Nanobody mutations against stringent starvation protein B

A tryptophan on a beta strand is the most distinctive residue of this site on stringent starvation protein B from Sutterella. Around it lie a methionine, a valine, a histidine and several acidic side chains. The binder is a nanobody of 116 residues. All the structures and binding outcomes here come from computation, not measurement.

The target, possibly a single domain of the protein: MTQPLRSIRAKLIESVREYCAEHFLRPYIWVDVDDACLVPFEYVTEGMIILDVDDEAVRGLELTDELLTFEARFGDSVEPMQVVVPLNRIVHAAPAETPEEGASFMVKPTHPDLRAEILGEEKPAETVSAPQPHRPMRIK

The starting nanobody: QLQLVESGGGLVQAGGSMRLSCAASGTILFYFMGWHRQAPGKQRELVAKIWQERTEYDDSVKGRFTISRDNTKNTVYLQMNSLKVEDTAVYYCAAESMFDPDEIYWGQGTQVTVSS

Predicted structure:
């Protein structure tokens, strides 16, 4: 069971999505991309990306007090991509049809702990002084 | 409708410093704020731009000019140091909407004259 949203930023974003669903509008978010964002970088312009977060445009959307996550297809790709956006990086949410009529937020740094969770925890390597390049393969 | 008013221009000797201010009639949080300049007989050119936590400078002013903003006063500044005669121009403040790239507002301009 998902906990209720406590952050005003999260509540406002959800309210914009609900308004759009009720009025047949497309909910967009504007994201100021940092290294913790997992987004299709080819669509980033001047450090910003605009994402459609309509339930019909995305799959598995989850909004918490810290993160917005979903899967979506971009461009000609048939494979969906996981999208991860820290809420601190969302600067605006609004209907695509009336982008001036929405909720705006100051951008804030992504907390280091959240960044580490998004990018995966890097564990210290044991020893890498193997005699042969026998590196078994994959780094998880 | 966002209105922009520049101030702080005037006459200064080469090597001197000057600070320009651009007061906006509303919030600047959601604009690419910038300073442009136009010398006589030349095209208007970007000098510096600030948005969110990012800045951009023309190569000719890097290290000498600093753009900054005060969101509580809705004001953008251009600190100009080590001024050169070629910095002489009318300086314009601009605000370009983050949400609509065709929505751009300009100030009236302030003259900066650098004498040798």
């Amino acid at each position: 069971m998902t906990q209720p949203l406590r952050s005003i930023r999260a509540k406002l974003i959800e309210s914009v999505r609900e308004y759009c669903a009720e009025h047949f509008l497309r909910p967009y978010i504007w994201v100021d991309v940092d290294d913790a964002c997992l987004v299709p970088f080819e669509y980033v312009t001047e450090g910003m990306i605009i994402l459609d977060v309509d339930d019909e445009a995305v799959r598995g959307l989850e909004l918490t007090d810290e993160l917005l996550t979903f899967e979506a297809r971009f461009g000609d790709s048939v494979e969906p991509m996981q999208v991860v956006v820290p809420l601190n990086r969302i600067v605006h949410a609004a209907p695509a049809e009336t982008p001036e009529e929405g909720a705006s937020f100051m951008v804030k740094p992504t907390h280091p702990d959240l960044r580490a969770e998004i990018l995966g925890e890097e564990k210290p390597a044991e020893t890498v002084s193997a005699p042969q390049p026998h590196r078994p393969m994959r780094i998880k | 409708q966002l209105q922009l008013v520049e101030s702080g221009g005037g006459l200064v000797q080469a090597g001197g410093s000057m600070r320009l201010s651009c007061a906006a009639s509303g919030t600047i949080l959601f604009y690419f704020m910038g300073w442009h300049r136009q010398a006589p007989g030349k095209q208007r050119e970007l000098v510096a731009k600030i948005w969110q936590e990012r800045t951009e400078y023309d190569d000719s002013v890097k290290g000498r000019f600093t753009i900054s903003r005060d969101n509580t006063k809705n004001t953008v500044y251009l600190q100009m140091n080590s001024l050169k005669v070629e910095d002489t121009a009318v300086y314009y403040c601009a605000a370009e909407s983050m949400f609509d790239p065709d929505e751009i507002y300009w100030g009236q301009g302030t003259q900066v004259t650098v004498s040798s």

Numbering runs sequentially along each chain and follows no antibody scheme. Each step mutates the template, meaning the best nanobody so far. Residues belong to the binder unless I assign them to the target.

The first step is Gln52 to Trp in CDR2, where the glutamine rests against target Asp32 and Val107. What this mutation does to predicted binding is weaken it, so the template stays. The variant cannot be placed reliably on the target, leaving no contacts to read. The indole may simply be too bulky here.

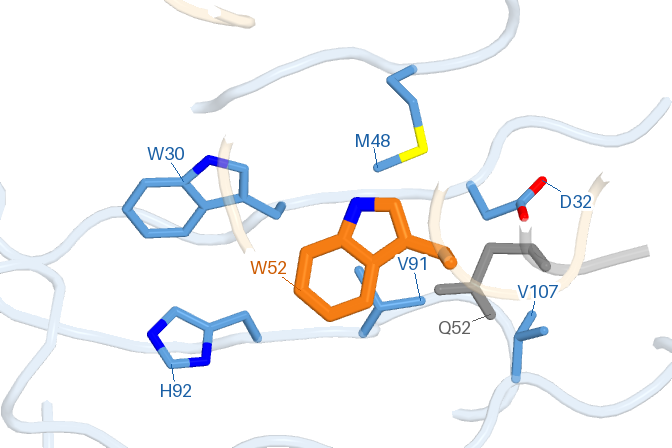
Gln52 to Trp, with the old side chain in gray, the new one in orange and target residues, including Asp32 and Val107, in blue. Throughout, dashed lines are the polar contacts of just the one model drawn; the discussion ignores those that don't recur across predictions.

Next come two mutations together, Trp51 to Phe in CDR2 and Glu96 to Lys in CDR3. Trp51 hydrogen bonds to the backbone of target Glu46, while Glu96 has no steady partner. It seems from the prediction that this variant binds more strongly than the template, and both mutations are carried forward. Phe51 lies against target Met48 and Val91, and Lys96 takes over from Lys49 in a salt bridge with target Glu46. Gln52 gains a hydrogen bond to the backbone of target Val107, and Met98 reaches target Trp30 and His92. Better nonpolar packing and better charge matching are both plausible, but this step cannot separate them.

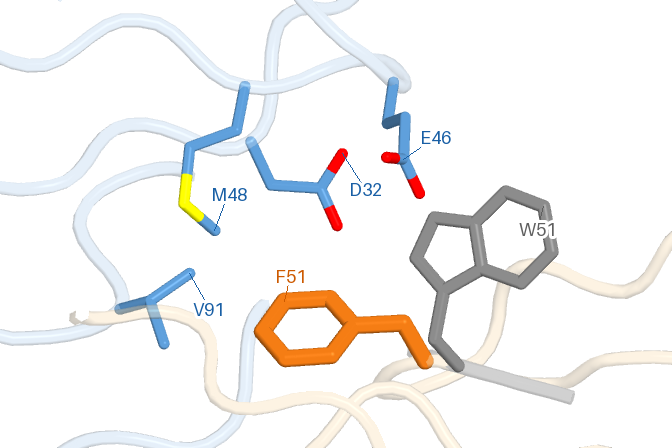
Trp51 to Phe, with target Asp32, Glu46, Met48 and Val91.

Met98 to Asn changes a CDR3 residue that now sits among target Trp30, Met48, Val91 and His92. The variant is predicted to associate far less readily than the template and is dropped. No dependable bound structure emerges, but a short polar amide is presumably a poor match for this largely nonpolar patch.

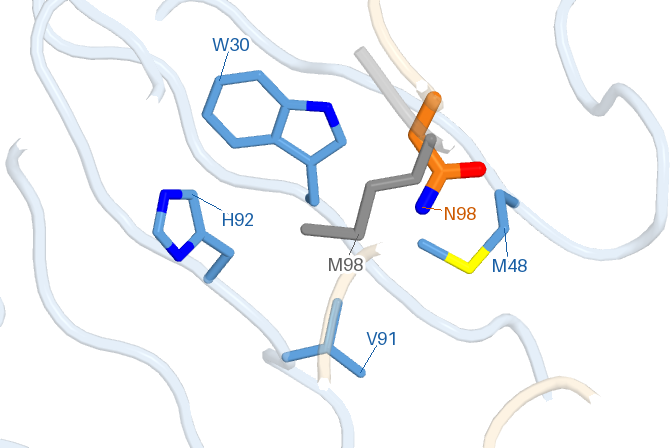
Met98 to Asn, with target Trp30, Met48, Val91 and His92.

Arg54 to His is in CDR2. The arginine forms a salt bridge with target Asp32 and a hydrogen bond to the backbone of target Val33, while lying near the like charge of target Arg89. I'd call this mutation a loser for predicted binding, and Arg54 stays. The histidine hydrogen bonds to target Asp32 and touches target Gly47, but the salt bridge is gone, as is the bond from Gln52 to target Val107. A long, charged side chain probably serves the aspartate better than a short, mostly neutral one.

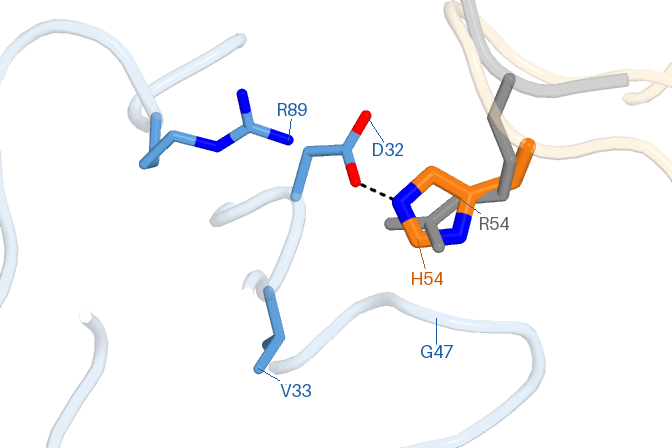
Arg54 to His beside target Asp32, Val33, Gly47 and Arg89.

Met98 to Ile returns to the methionine that contacts target Trp30, Met48, Val91 and His92. With the template as reference, computed affinity increases, and Ile98 is adopted. It presses against target Trp30 and Met48, and its backbone hydrogen bonds to that tryptophan. Lys49 also regains its salt bridge with target Glu46. Isoleucine is still nonpolar but is beta-branched and less flexible, which may hold the loop in a suitable shape.

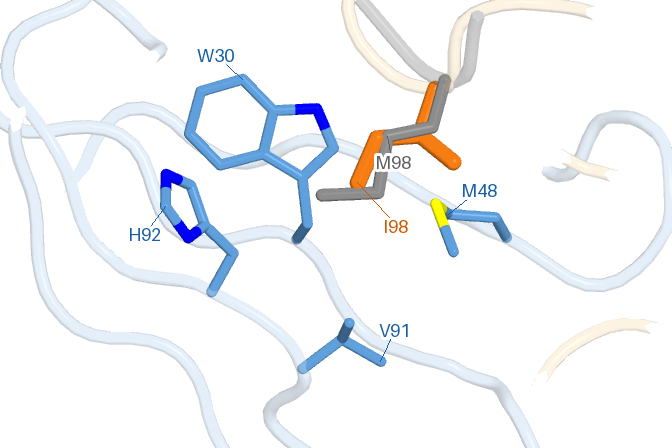
Met98 to Ile among target Trp30, Met48, Val91 and His92.

Thr55 to Ala alters a CDR2 residue with no lasting target contact. Predicted affinity after this mutation is about unchanged, and the template keeps Thr55. The alanine finds no partner either, which suggests that the position contributes little to the interface.

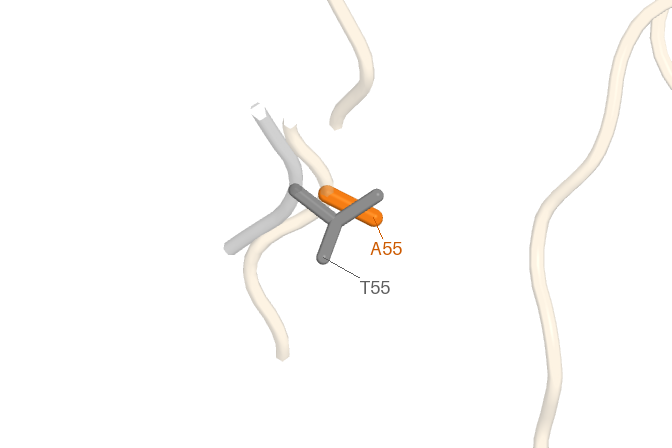
Thr55 to Ala, with no target residue near enough to draw.

Phe51 to Trp restores the starting residue where the phenyl ring meets target Met48 and Val91. What this does to modelled binding is weaken it, so Phe51 remains. The tryptophan touches the same residues and even adds a hydrogen bond to target Asp32, so the contacts alone don't explain the loss. Perhaps the larger ring fits less comfortably. Because Lys96 is held constant, this step does isolate a preference for Phe at position 51.

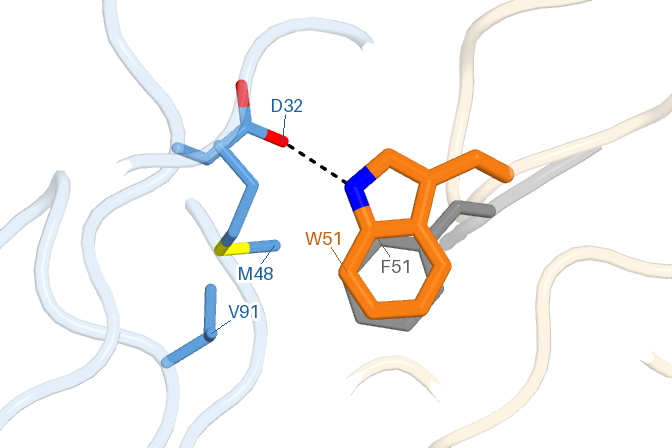
Phe51 to Trp, with target Asp32, Met48 and Val91.

Phe99 to Tyr adds a hydroxyl to a CDR3 ring that lies against target Trp30, His92, Pro99 and Glu100. In the model, the variant seems to bind less strongly than the template, and it is set aside. The tyrosine loses target Trp30 while keeping its other neighbors. Elsewhere, Leu29 reaches target Met106 and Phe30 reaches target Val91. My guess is that making room for the hydroxyl moves the ring off the tryptophan.

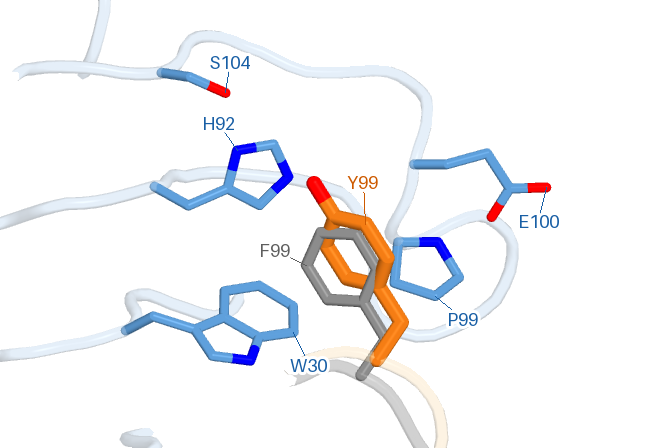
Phe99 to Tyr, with the old binder laid onto the new pose, near target Trp30, His92, Pro99 and Glu100.

Phe30 to Ser, in CDR1, removes a ring that leans on target His92. This variant is expected to associate more readily than the template and replaces it. The serine only grazes target Ser104, but neighboring Leu29 now lies along target Ser104, Phe105 and Met106. Some contacts go, including the Lys49 salt bridge and that of Phe32 with target Met48. Removing the ring probably lets CDR1 settle so that the leucine can engage.

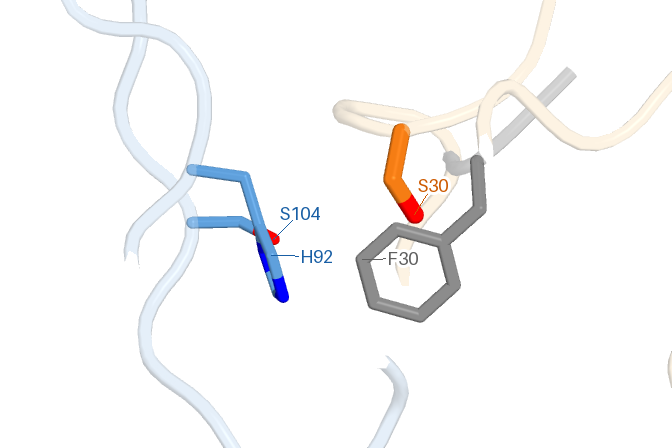
Phe30 to Ser beside target His92 and Ser104.

Ser30 to Arg then puts a long, positive side chain in place of that light contact with target Ser104. I'd call it a winner for predicted binding, and Arg30 joins the template. The arginine merely brushes target Val91, His92, Glu100 and Ser104. Meanwhile Glu53 gains a salt bridge with target Arg89, though it also nears the like charge of target Asp32. The benefit may come from that bridge or from added positive charge near an acidic surface. Since arginine is large too, the trouble with Phe30 is more likely its rigid ring than size alone.

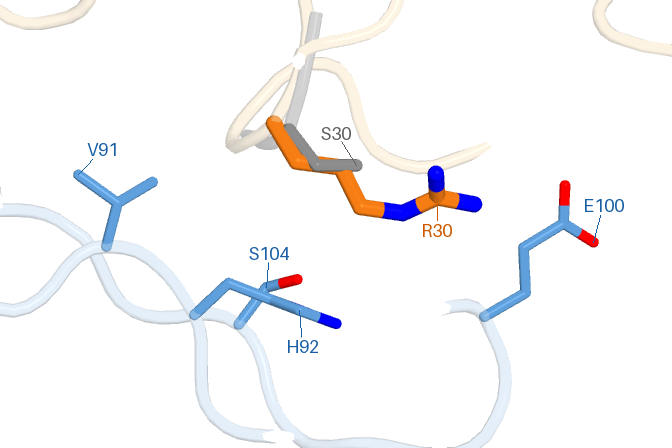
Ser30 to Arg, with target Val91, His92, Glu100 and Ser104.

Ile98 to Met brings methionine back where the isoleucine currently touches target Trp30, Met48 and His92. Relative to the template, predicted affinity decreases, and Ile98 stays. Methionine keeps those partners and adds target Val91, but Phe51 leaves target Asp32 and Gln52 loses a hydrogen bond to the backbone of target Phe105. Isoleucine is thus preferred in two backgrounds, which suggests that its shape matters more than extra reach.

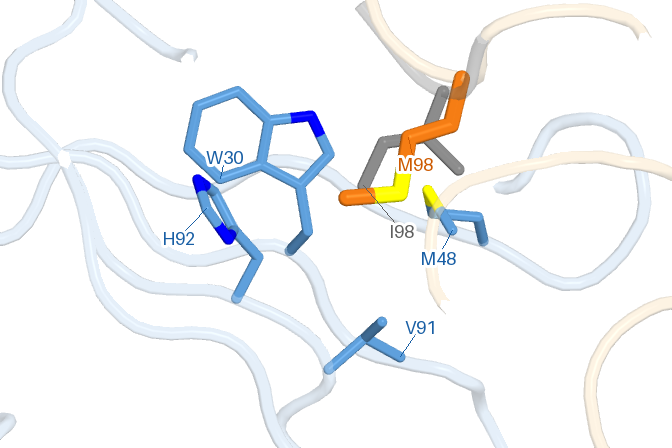
Ile98 to Met among target Trp30, Met48, Val91 and His92.

Leu29 to Phe enlarges the CDR1 side chain lying along target Ser104, Phe105 and Met106. Computed affinity after this mutation is reduced, so the leucine is kept. The ring covers the same residues and Arg30 gains a hydrogen bond to target Ser104, but Gln52 loses its bonds to the backbone of target Phe105 and Val107. The extra bulk may shift the binder enough to spoil their geometry.

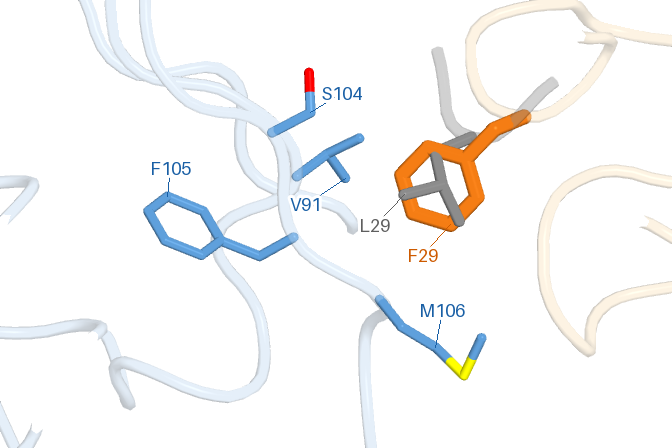
Leu29 to Phe, with target Val91, Ser104, Phe105 and Met106.

Another step pairs Phe32 to Leu in CDR1 with Phe99 to Met in CDR3. Phe32 rests on target Glu46, and Phe99 on target Trp30, His92, Pro99 and Glu100. What the pair does to predicted binding is weaken it greatly, and neither is kept. Leu32 makes no steady contact, and Met99 gives up target Glu100. The Lys96 salt bridge also disappears, along with the contact between Ile98 and target Met48. Flat rings may support the surrounding interface, but the loss cannot be assigned to either mutation alone.

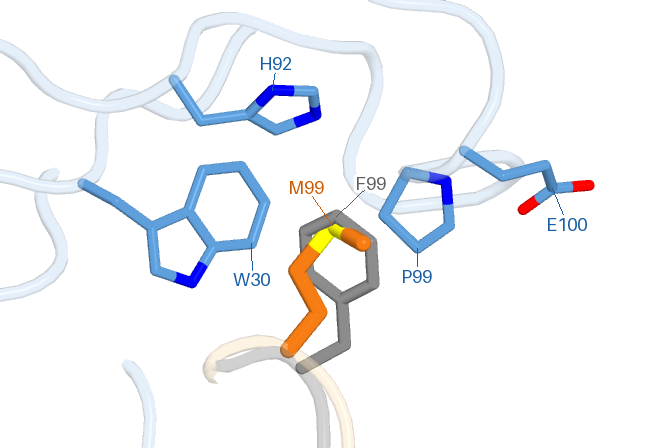
Phe99 to Met, with target Trp30, His92, Pro99 and Glu100.

Ile98 to Leu moves the branch point of the side chain touching target Trp30, Met48 and His92. The prediction suggests that this variant binds less strongly than the template, which stands. Leucine retains only target Trp30, while Phe32 parts from target Glu46 and Phe51 from target Asp32. The two residues are isomers of similar hydrophobicity, so this again points to shape.

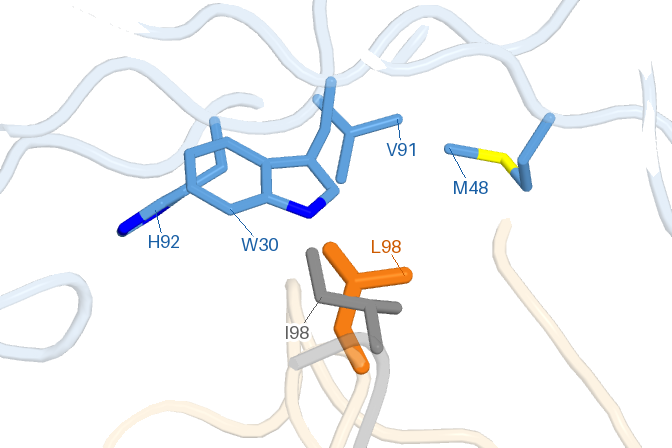
Ile98 to Leu beside target Trp30, Met48, Val91 and His92.

Phe99 to Lys swaps the ring against target Trp30, His92, Pro99 and Glu100 for a flexible, positive chain. The variant is computed to associate far less readily than the template, so Phe99 remains. There is no trustworthy pose to inspect. Presumably any attraction to target Glu100 falls well short of replacing the aromatic packing.

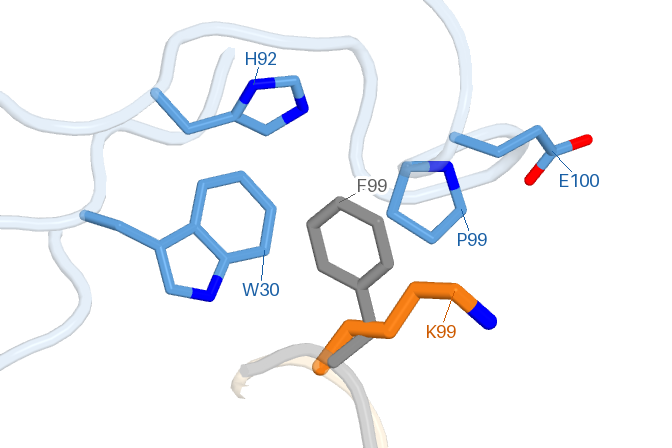
Phe99 to Lys near target Trp30, His92, Pro99 and Glu100.

Phe51 to Lys makes the same exchange at the ring that contacts target Asp32, Met48 and Val91. I'd call this one a loser for modelled binding, and the template is unchanged. The lysine forms a salt bridge with target Glu46 and abandons the ring's partners, while Gln52 loses its hydrogen bonds to the target backbone. Pairing with a glutamate that Lys96 already serves is probably poor compensation.

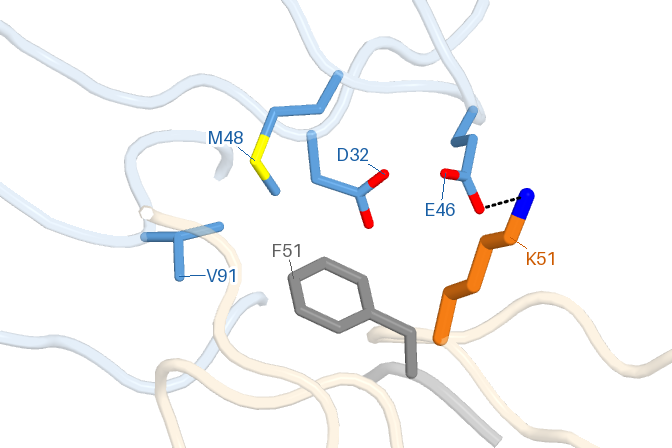
Phe51 to Lys, with target Asp32, Glu46, Met48 and Val91.

Leu29 to Thr and Phe32 to Met come together in CDR1, where the leucine meets target Ser104, Phe105 and Met106 and the phenylalanine meets target Glu46. Against the template, predicted affinity decreases sharply, and both are discarded. Thr29 reaches only target Met106, Met32 still touches target Glu46, and Gln52 loses its bond to target Phe105. Reduced nonpolar coverage at position 29 is one possible cause and the missing ring at 32 is another, with neither tested alone.

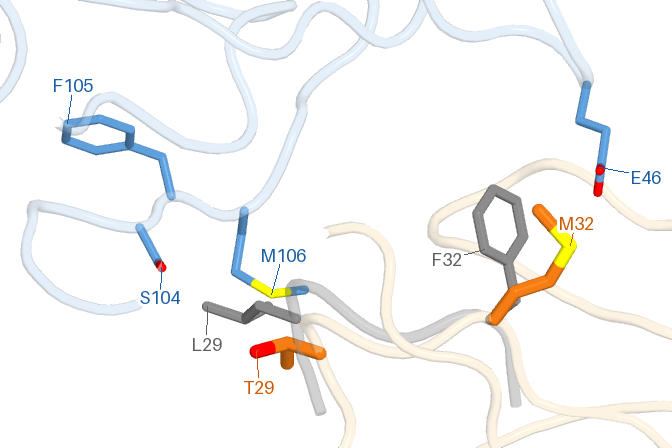
Leu29 to Thr and Phe32 to Met, with target Glu46, Ser104, Phe105 and Met106.

The best design overall carries Phe30 to Arg, Trp51 to Phe, Glu96 to Lys and Met98 to Ile. It is predicted to bind far better than the starting nanobody, and its interface is modelled with confidence.

Its sequence: QLQLVESGGGLVQAGGSMRLSCAASGTILRYFMGWHRQAPGKQRELVAKIFQERTEYDDSVKGRFTISRDNTKNTVYLQMNSLKVEDTAVYYCAAKSIFDPDEIYWGQGTQVTVSS

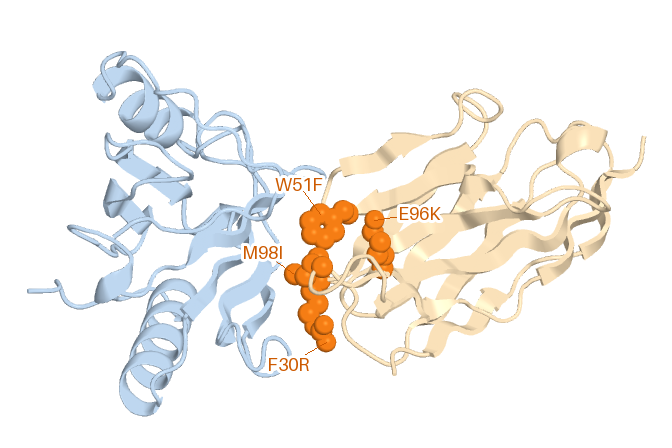
The whole final complex, with the target in pale blue, the binder in pale orange and the side chains that differ from the start as orange spheres.

For this target, the predictions favor closely fitted nonpolar side chains over target Trp30, Met48, Val91 and His92. That means beta-branched Ile at binder position 98 and plain phenyl rings at 51 and 99. Beside them, Leu29 suits the target stretch from Ser104 to Met106, and Gln52 supplies hydrogen bonds to the adjoining target backbone. Charge pairing completes the interface, with Lys96 against target Glu46, Arg54 against target Asp32 and Glu53, itself never mutated, against target Arg89. Position 30 does best with Arg among the residues tried, and position 55 accepts either Thr or Ala.

The predictions most strongly disfavor Asn at 98 and Lys at 99, and they also go against bulkier residues at 29, 51 and 52 or an added hydroxyl at 99. Phe32 looks worth keeping, although it is only ever mutated alongside another residue. They also argue against giving up a well-fitted nonpolar side chain for a new hydrogen bond or salt bridge, since both trades lower predicted binding at position 51.